Scientist: How does a nanobody hold a largely helical surface where greasy patches lie beside acidic side chains? The target is an AcrR-family DNA-binding transcriptional regulator from Thermomonosporaceae.

Target sequence: MRTSRARQVGGAGEANGEGGGAAGGGRQWARADATRQALLSAALRVFADRGYSAAGIAEIVERSGISVGSLYHHYGGKAGLYVALWEDLSAEQEASAAQAVSAARKEGESDPIALFTAGARAYLRVCWERREAARLFLDGEGPAGSSLMRRSRAQHWIAQNTKLLRGPSSGEPAGRAEQVLSLVLTTVIGEAGREIATAENEDEAAEIIDEVCRILIRLAR

Starting nanobody, numbered sequentially along the chain: EVQLVESGGGVVQPGGSLRLSCAASGFTIKNATLYWYRQAAGIERELIASIPPLGITGYVDSVKGRFTISRDNSENTMYLQMNSLRAEDTGLYYCTAIVSGRVGNRGRVAIYWGQGTLVTVSS

Co-folded model of the target and the binder:
Amino acid sequence: MRTSRARQVGGAGEANGEGGGAAGGGRQWARADATRQALLSAALRVFADRGYSAAGIAEIVERSGISVGSLYHHYGGKAGLYVALWEDLSAEQEASAAQAVSAARKEGESDPIALFTAGARAYLRVCWERREAARLFLDGEGPAGSSLMRRSRAQHWIAQNTKLLRGPSSGEPAGRAEQVLSLVLTTVIGEAGREIATAENEDEAAEIIDEVCRILIRLAR
Amino acid sequence: EVQLVESGGGVVQPGGSLRLSCAASGFTIKNATLYWYRQAAGIERELIASIPPLGITGYVDSVKGRFTISRDNSENTMYLQMNSLRAEDTGLYYCTAIVSGRVGNRGRVAIYWGQGTLVTVSS
């Protein structure tokens, strides 16, 4: 009974969840989500303890209580689990930054630099809150081709930060100076996030966040 | 039902071409980051190509210049055009869709995998 609930495949019921299928879709999604989360949590532990190369499927299976077959079905093995942990962290960072910008706008903030900084601060807080996961990605260890996912995410952030810093657009493309500024600011935030993930305690992390945000404001001016 | 279905694999000579398709049903790929993985016998799956929703395509060095990933949001399908195929390209090819979203104010991902399509490059 417990294993069949854990083995159900998750879906994107969010897209069509309002209709007459809400009750059925919601239960199936919840069971598959629990299986996915058990596998991710176990993988995070094993990767943190062993490093990617030395991590074994058998240990992940044992810690999660989920079958090898289900692991391969949901994630395609060790490489897929590693990429999924990256995407899970990235999604939380992006959601937190977006929420912070939205909240600042709802409170009346319209200055692009202030909105940008609110998002950056939220991103950096997630680097501390999810520091165990963030640490997995500091040394570049991972499956063959994993640098691809990091490059793609960096390009995404540069584009989003350029858009936010320009504010209301006239429709013209960003100039070279704006693109280079966004690159520099995004790089500073990324490196600060790496430092924050290895901070000794919350007070040190908070100090780094505050100082970085002051620097970002000065550079964006 | 949520599915990703790969097709277009087959046997081809070195230097030949194949086009793989990955058709999604039960969800839209519009906001998904899409990956292709390759798995040769006895080796872990490797990530070979990516295409985020509105971002720049990416490739590992071993396929750059030979493979092209693309997406057609109106057909809810992604593709991998494989040219100048080599024996080392032999393996199972898997597509993956990673759909990021929000449940309440929290970020979530949904991950979908295809079953794989076999590509054999032999003389």
């Amino acid at each position: 009974m417990r294993t069949s609930r854990a083995r159900q495949v998750g879906g994107a019921g969010e897209a069509n969840g309002e209709g007459g299928g809400a009750a059925g879709g919601g239960r199936q999604w919840a069971r598959a989500d629990a299986t996915r989360q058990a596998l991710l949590s176990a993988a995070l532990r094993v990767f943190a303890d062993r490093g990617y190369s030395a991590a074994g499927i058998a240990e992940i299976v044992e810690r999660s209580g989920i079958s090898v077959g289900s692991l391969y079905h949901h994630y395609g093995g060790k490489a897929g689990l590693y990429v999924a942990l990256w995407e899970d962290l990235s999604a939380e960072q992006e959601a937190s930054a977006a929420q912070a910008v939205s909240a600042a706008r709802k409170e009346g903030e319209s200055d692009p630099i202030a909105l940008f900084t609110a998002g950056a601060r939220a991103y950096l807080r997630v680097c501390w809150e999810r520091r165990e996961a963030a640490r997995l990605f500091l040394d570049g260890e991972g499956p063959a081709g994993s640098s691809l996912m990091r490059r793609s995410r960096a390009q995404h952030w540069i584009a989003q930060n350029t858009k936010l810093l320009r504010g209301p657009s006239s429709g013209e493309p960003a100039g070279r100076a704006e693109q280079v500024l966004s690159l520099v600011l995004t790089t500073v935030i990324g490196e600060a996030g790496r430092e924050i993930a290895t901070a000794e305690n919350e007070d040190e992390a908070a100090e780094i966040i505050d100082e970085v945000c002051r620097i970002l404001i000065r550079l964006a001016r | 039902e949520v599915q990703l279905v790969e097709s277009g694999g087959g046997v081809v000579q070195p230097g030949g071409s194949l086009r793989l398709s990955c058709a999604a049903s039960g969800f839209t790929i519009k906001n998904a980051t899409l990956y292709w993985y390759r798995q040769a016998a006895g080796i872990e799956r490797e990530l070979i190509a990516s295409i985020p929703p509105l971002g720049i395509t990416g490739y590992v060095d071993s396929v750059k210049g030979r493979f092209t990933i693309s997406r057609d949001n109106s057909e809810n399908t992604m593709y991998l055009q494989m040219n100048s195929l080599r024996a080392e390209d032999t393996g199972l090819y898997y597509c993956t869709a990673i759909v990021s979203g929000r449940v309440g104010n929290r970020g979530r991902v949904a991950i979908y995998w295809g079953q794989g399509t076999l590509v054999t490059v032999s003389s």

Colleague: It has to cover the nonpolar surface while accommodating the charges. All structures and binding changes here are computed, not measured. Each variant is compared with the parent sequence, the best design up to that point.

Scientist: Summarise the binding consequence of Y35E+Y112F.

Colleague: Greatly reduced predicted binding. The binder's Y35, in CDR1, rests against target V83 and hydrogen-bonds to target E87. Glutamate loses both contacts and sets a negative charge beside E87, and the pose moves. In CDR3, Y112 has no stable contact, while F112 grazes target S4 and A6. Repulsion is a likely cause, though neither mutation is tested alone.

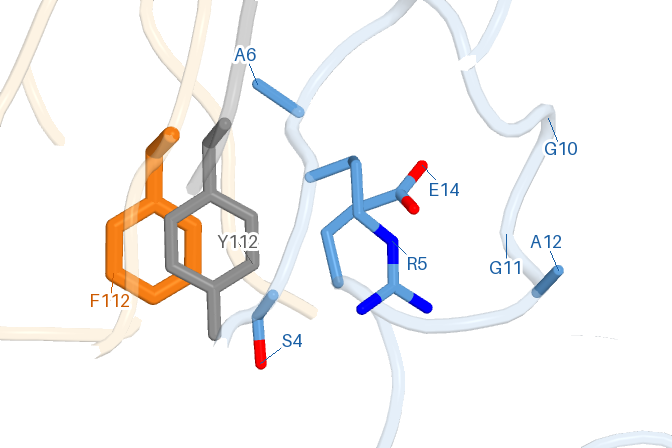
Y112F near target S4, R5 and A6, with the old side chain gray, the new one orange and target residues blue. Only one of the repeated predictions is pictured each time, with dashes for its possible hydrogen bonds; a bond that most other predictions lack is treated as absent in the text.

Scientist: Explain how I98V+V103Y changes binding.

Colleague: It leaves predicted binding about as is, so the parent sequence stays. In CDR3, the smaller valine at 98 still lies against target E87, and neither residue at 103 engages steadily. The binder shifts, its T33 gaining a hydrogen bond to target E87 as its R45 loses one to target G76, possibly an even trade.

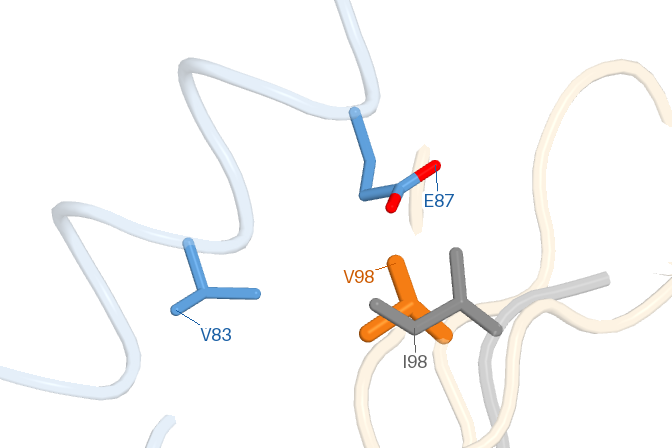
I98V beside target V83 and E87.

Scientist: I was wondering whether I111M makes this a weaker binder.

Colleague: Not weaker; predicted to be stronger, in fact. Isoleucine at this CDR3 position contacts target Y75 and A84. Methionine keeps both and also reaches target G80 and V83. Its longer, flexible chain probably fits this nonpolar patch more fully. I111M joins the parent sequence.

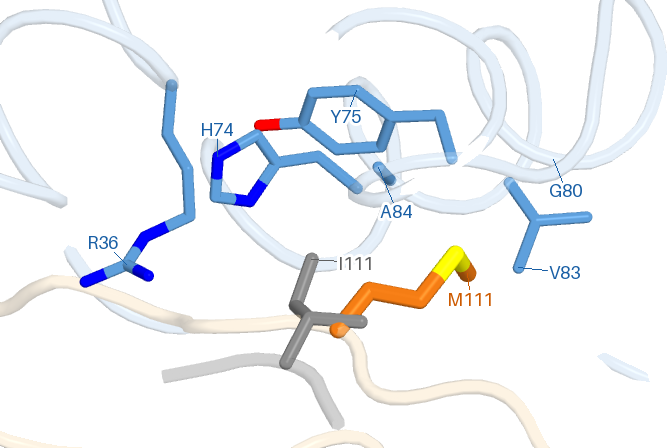
I111M among target Y75, G80, V83 and A84.

Scientist: Would N31D hurt the binder's grip?

Colleague: No, modelled binding holds about steady. Neither side chain at this CDR1 position has a lasting target contact, so the added charge probably matters little. It is not kept.

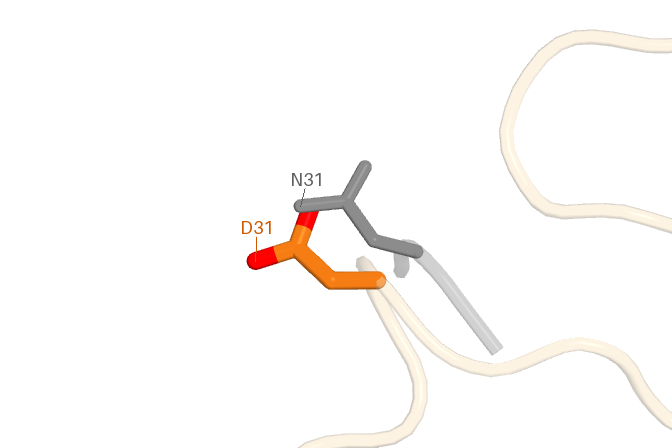
N31D, with no target residue close enough to draw.

Scientist: Sum up the effect of I56N+V103Y.

Colleague: Essentially unaltered predicted binding, and neither is retained. I56, in CDR2, leans on target Q155, which asparagine only brushes. Binder position 103 skims target W29 either way. The pose adjusts and binder Y35 picks up target M149, perhaps offsetting the lost packing.

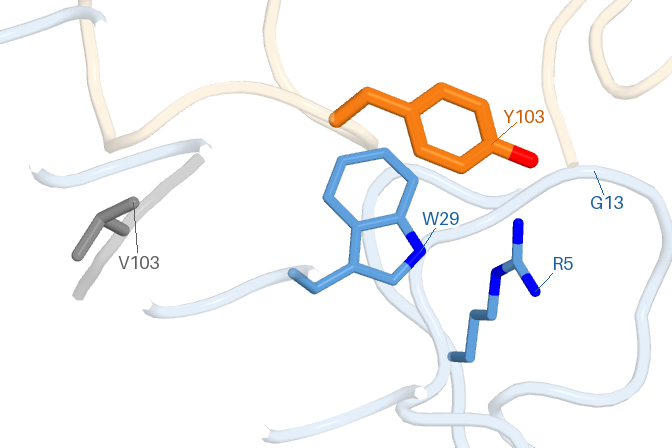
V103Y near target R5, G13 and W29, with the old binder laid onto the new pose.

Scientist: Briefly, how does G104E change binding?

Colleague: It leaves computed binding much as it is. Neither glycine nor glutamate at this CDR3 position holds onto the target. The binder resettles, its L47 exchanging target G145 for M149, and the parent sequence stands.

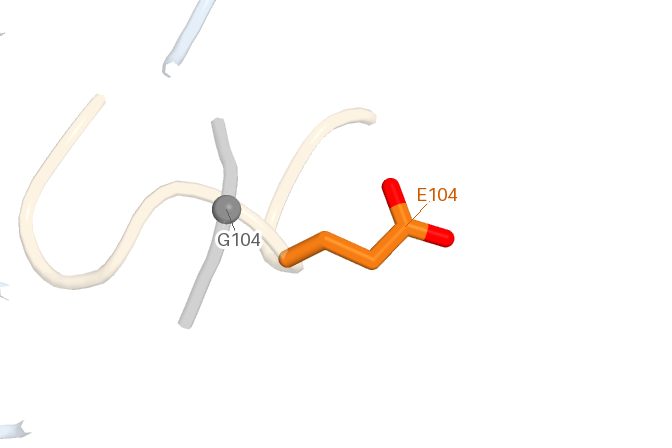
G104E, with the old binder overlaid on the new pose and no target residue near enough to show.

Scientist: Might you tell me if R102Y+G104E makes a weaker binder?

Colleague: Not weaker, just about equivalent in the prediction. R102, in CDR3, only grazes target E18, and tyrosine lets that go, while binder position 104 stays unengaged. The altered pose also loses the salt bridge from binder R108 to target D33 and the contact of binder M111 with target A84, though binder L47 gains target M149. The contacts don't explain why those losses cost so little. Neither mutation is carried forward.

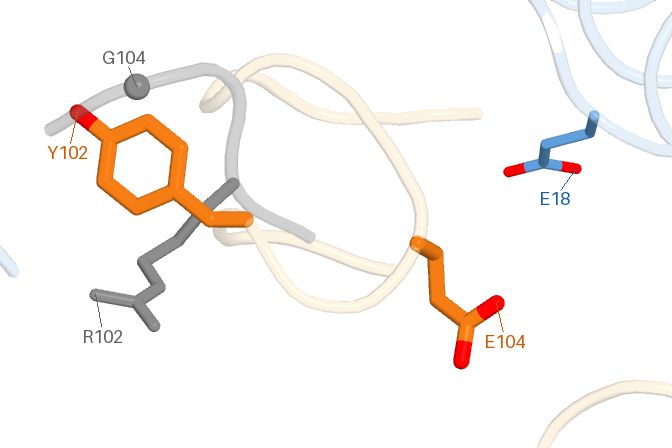
R102Y+G104E with target E18.

Scientist: Would P52S+M111L hurt the grip?

Colleague: Yes, it is predicted to weaken binding, so both are dropped. P52, in CDR2, has a glancing contact with target S152 that serine lacks. In a shifted pose, leucine at 111 keeps target Y75 but loses G80, V83 and A84. Branched leucine, like isoleucine, seems to lack methionine's reach, although removing the rigid proline could also contribute.

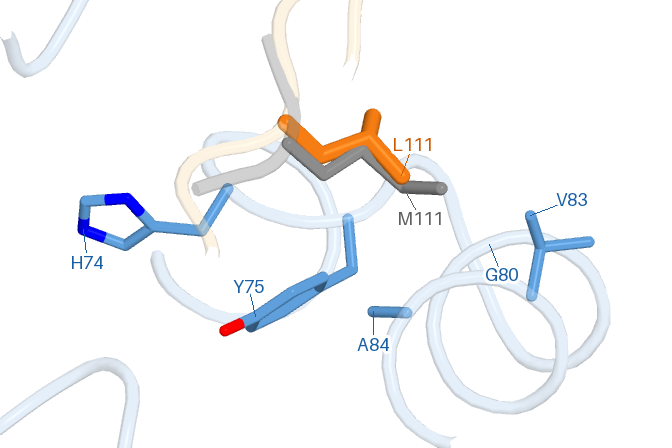
M111L among target Y75, G80, V83 and A84.

Scientist: Summarise what R106G does to binding.

Colleague: Practically unaltered binding is predicted. This CDR3 arginine forms a salt bridge with target E92 but also sits near the positive target R130. Glycine removes attraction and repulsion together, which may cancel. The pose moves, adding a backbone hydrogen bond from binder I56 to target S152. The parent sequence keeps R106.

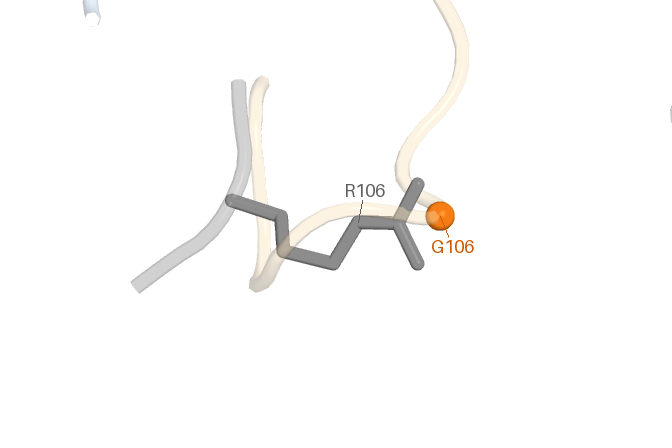
R106G, with the old binder superimposed on the new pose and no target residue within drawing range.

Scientist: Explain how I98K changes binding.

Colleague: It erodes predicted binding and is discarded. Lysine keeps isoleucine's packing against target E87 and even adds a salt bridge to it. But the binder moves: its Y35 loses target V83, its V109 loses target D88, and its M111 loses target G80. The new charge pair apparently fails to repay the disturbed packing and the cost of stripping water from lysine.

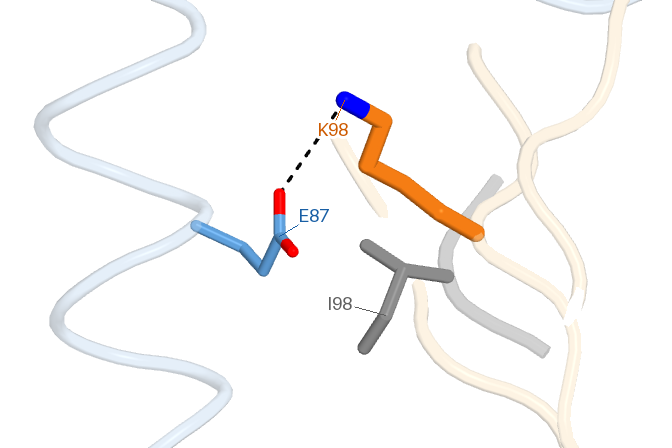
I98K beside target E87.

Scientist: I was wondering if P52H+G58A weakens the binder.

Colleague: Not weaker; the modelled binding is stronger. In CDR2, G58 scarcely meets target L148, whereas alanine's methyl group settles against L148 and S152. Histidine at 52 swaps a faint contact with target S152 for one with H156. In the new pose, binder L47 gains target P143 and M149, and binder I56 gains target H156. Filling space beside this helix plausibly helps, but the credit cannot be divided. Both enter the parent sequence.

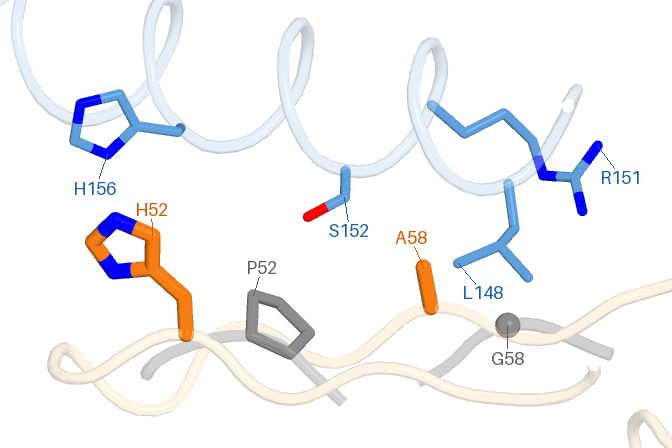
P52H+G58A alongside target L148, R151, S152 and H156.

Scientist: Would G101L+Y112D hurt the binder's hold?

Colleague: Yes, it is expected to weaken binding greatly, and neither is kept. In CDR3, G101 skims target A6, V9 and W29, while leucine rests firmly on W29. Binder Y112 brushes target S4 and W29, whereas aspartate only grazes target R36. Neighbouring M111 loses target A84. These small changes hardly explain so large a drop; losing a flexible glycine or an aromatic ring may disturb the loop itself.

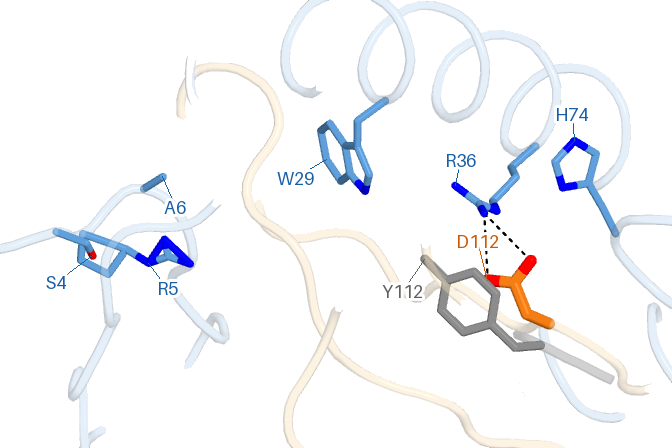
Y112D near target S4, W29, R36 and H74.

Scientist: Give me the binding consequence of A58N+G107V.

Colleague: Enhanced predicted binding. Asparagine at 58 retains alanine's contacts with target L148 and S152, adds R151, and hydrogen-bonds to Q155. In CDR3, valine at 107 covers target A91 and A95, where glycine has no steady partner. As the pose shifts, binder S50 replaces L47 against target L148, and binder R106 leaves target E92 and R130. An amide suits the polar patch and valine the nonpolar one, so either could be responsible. Both are carried forward.

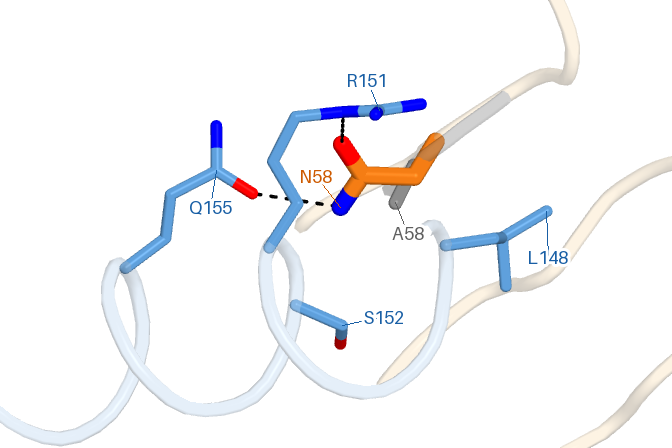
A58N beside target L148, R151, S152 and Q155.

Scientist: What does H52L do?

Colleague: It leaves predicted binding roughly as is. In the current parent sequence, H52 both lies against target H156 and hydrogen-bonds to it. Leucine gives up that bond but contacts target S152 and H156, while binder S50 and N58 gain hydrogen bonds to S152. These changes may balance, and H52 stays.

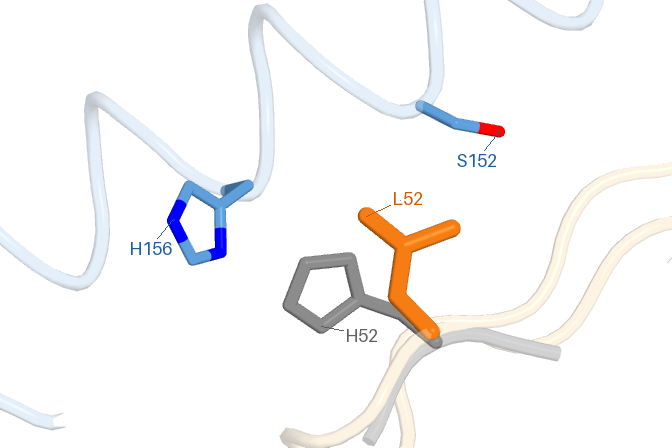
H52L next to target S152 and H156.

Scientist: Could you tell me whether T28M makes a weaker binder?

Colleague: Not weaker, just about equivalent as modelled. Neither threonine nor methionine at this CDR1 position makes a persistent contact, so the longer chain presumably has nothing to hold. It is not adopted.

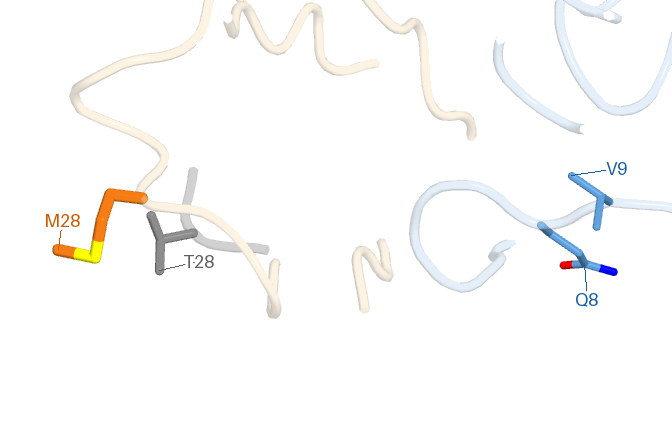
T28M near target Q8 and V9.

Scientist: Would Y35S+I98R hurt the grip?

Colleague: Yes, predicted binding falls sharply. Binder Y35 now lies against target V83, L148 and M149 and hydrogen-bonds to E87; serine does none of this. Arginine at 98 keeps the packing on target E87 and adds a salt bridge. The pose changes, with binder E44 losing target A79 and binder L47 trading target V83 and P143 for L148. Losing the ring probably matters, but lysine's result suggests arginine may hurt too. Neither is kept.

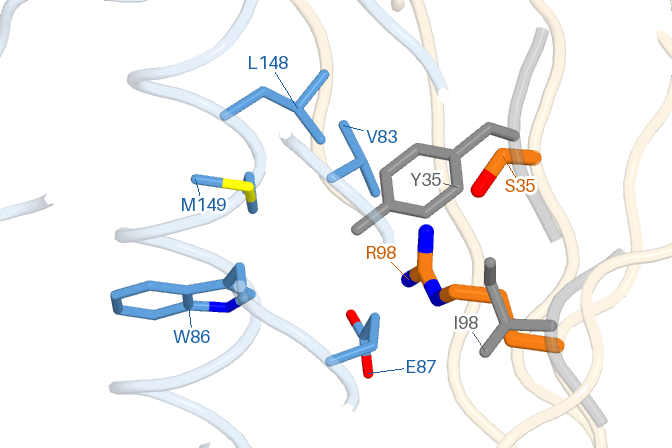
Y35S+I98R among target V83, E87, L148 and M149.

Scientist: Which design comes out best overall?

Colleague: The one carrying I111M+P52H+G58N+G107V relative to the start. It is predicted to bind far better, with a confidently modelled interface.

Its sequence: EVQLVESGGGVVQPGGSLRLSCAASGFTIKNATLYWYRQAAGIERELIASIHPLGITNYVDSVKGRFTISRDNSENTMYLQMNSLRAEDTGLYYCTAIVSGRVGNRVRVAMYWGQGTLVTVSS

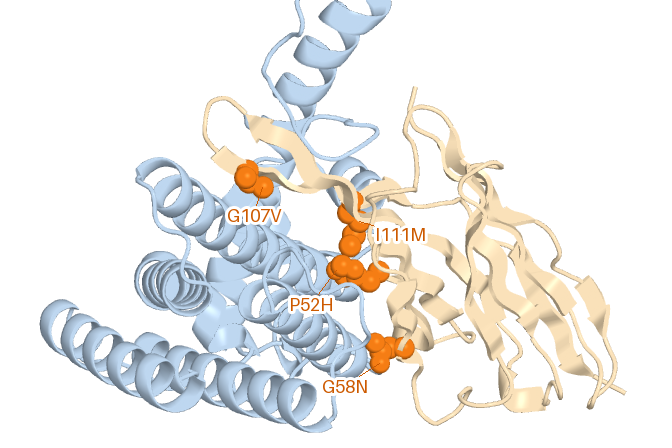
The whole final complex, with the target pale blue, the binder pale orange and side chains differing from the start as orange spheres.

Scientist: So what does this target want from a binder?

Colleague: The predictions favor close packing around target V83. The clearest case is methionine at binder position 111, spanning target Y75, G80, V83 and A84. Tyrosine at binder position 35 appears to serve both kinds of chemistry, with a ring for the nonpolar surface and a hydroxyl for target E87. The binder's framework takes part too: E44 hydrogen-bonds to target Y52, and R45, L47 and W113 to the target's backbone.

Around that core, they favor binder asparagine at 58 facing target Q155, valine at 107 over target A91 and A95, and histidine or leucine at 52, although those gains come from paired mutations. Binder position 98 suits isoleucine and seems to tolerate valine. The substitutions at binder positions 28, 31, 56, 102, 103, 104 and 106 make little difference.

The predictions argue against a positive charge at binder position 98, despite the salt bridge on offer. On paired evidence, they also disfavor a small or acidic residue at 35, P52S+M111L and G101L+Y112D. A new charge pair here seems worth less than the packing it disturbs.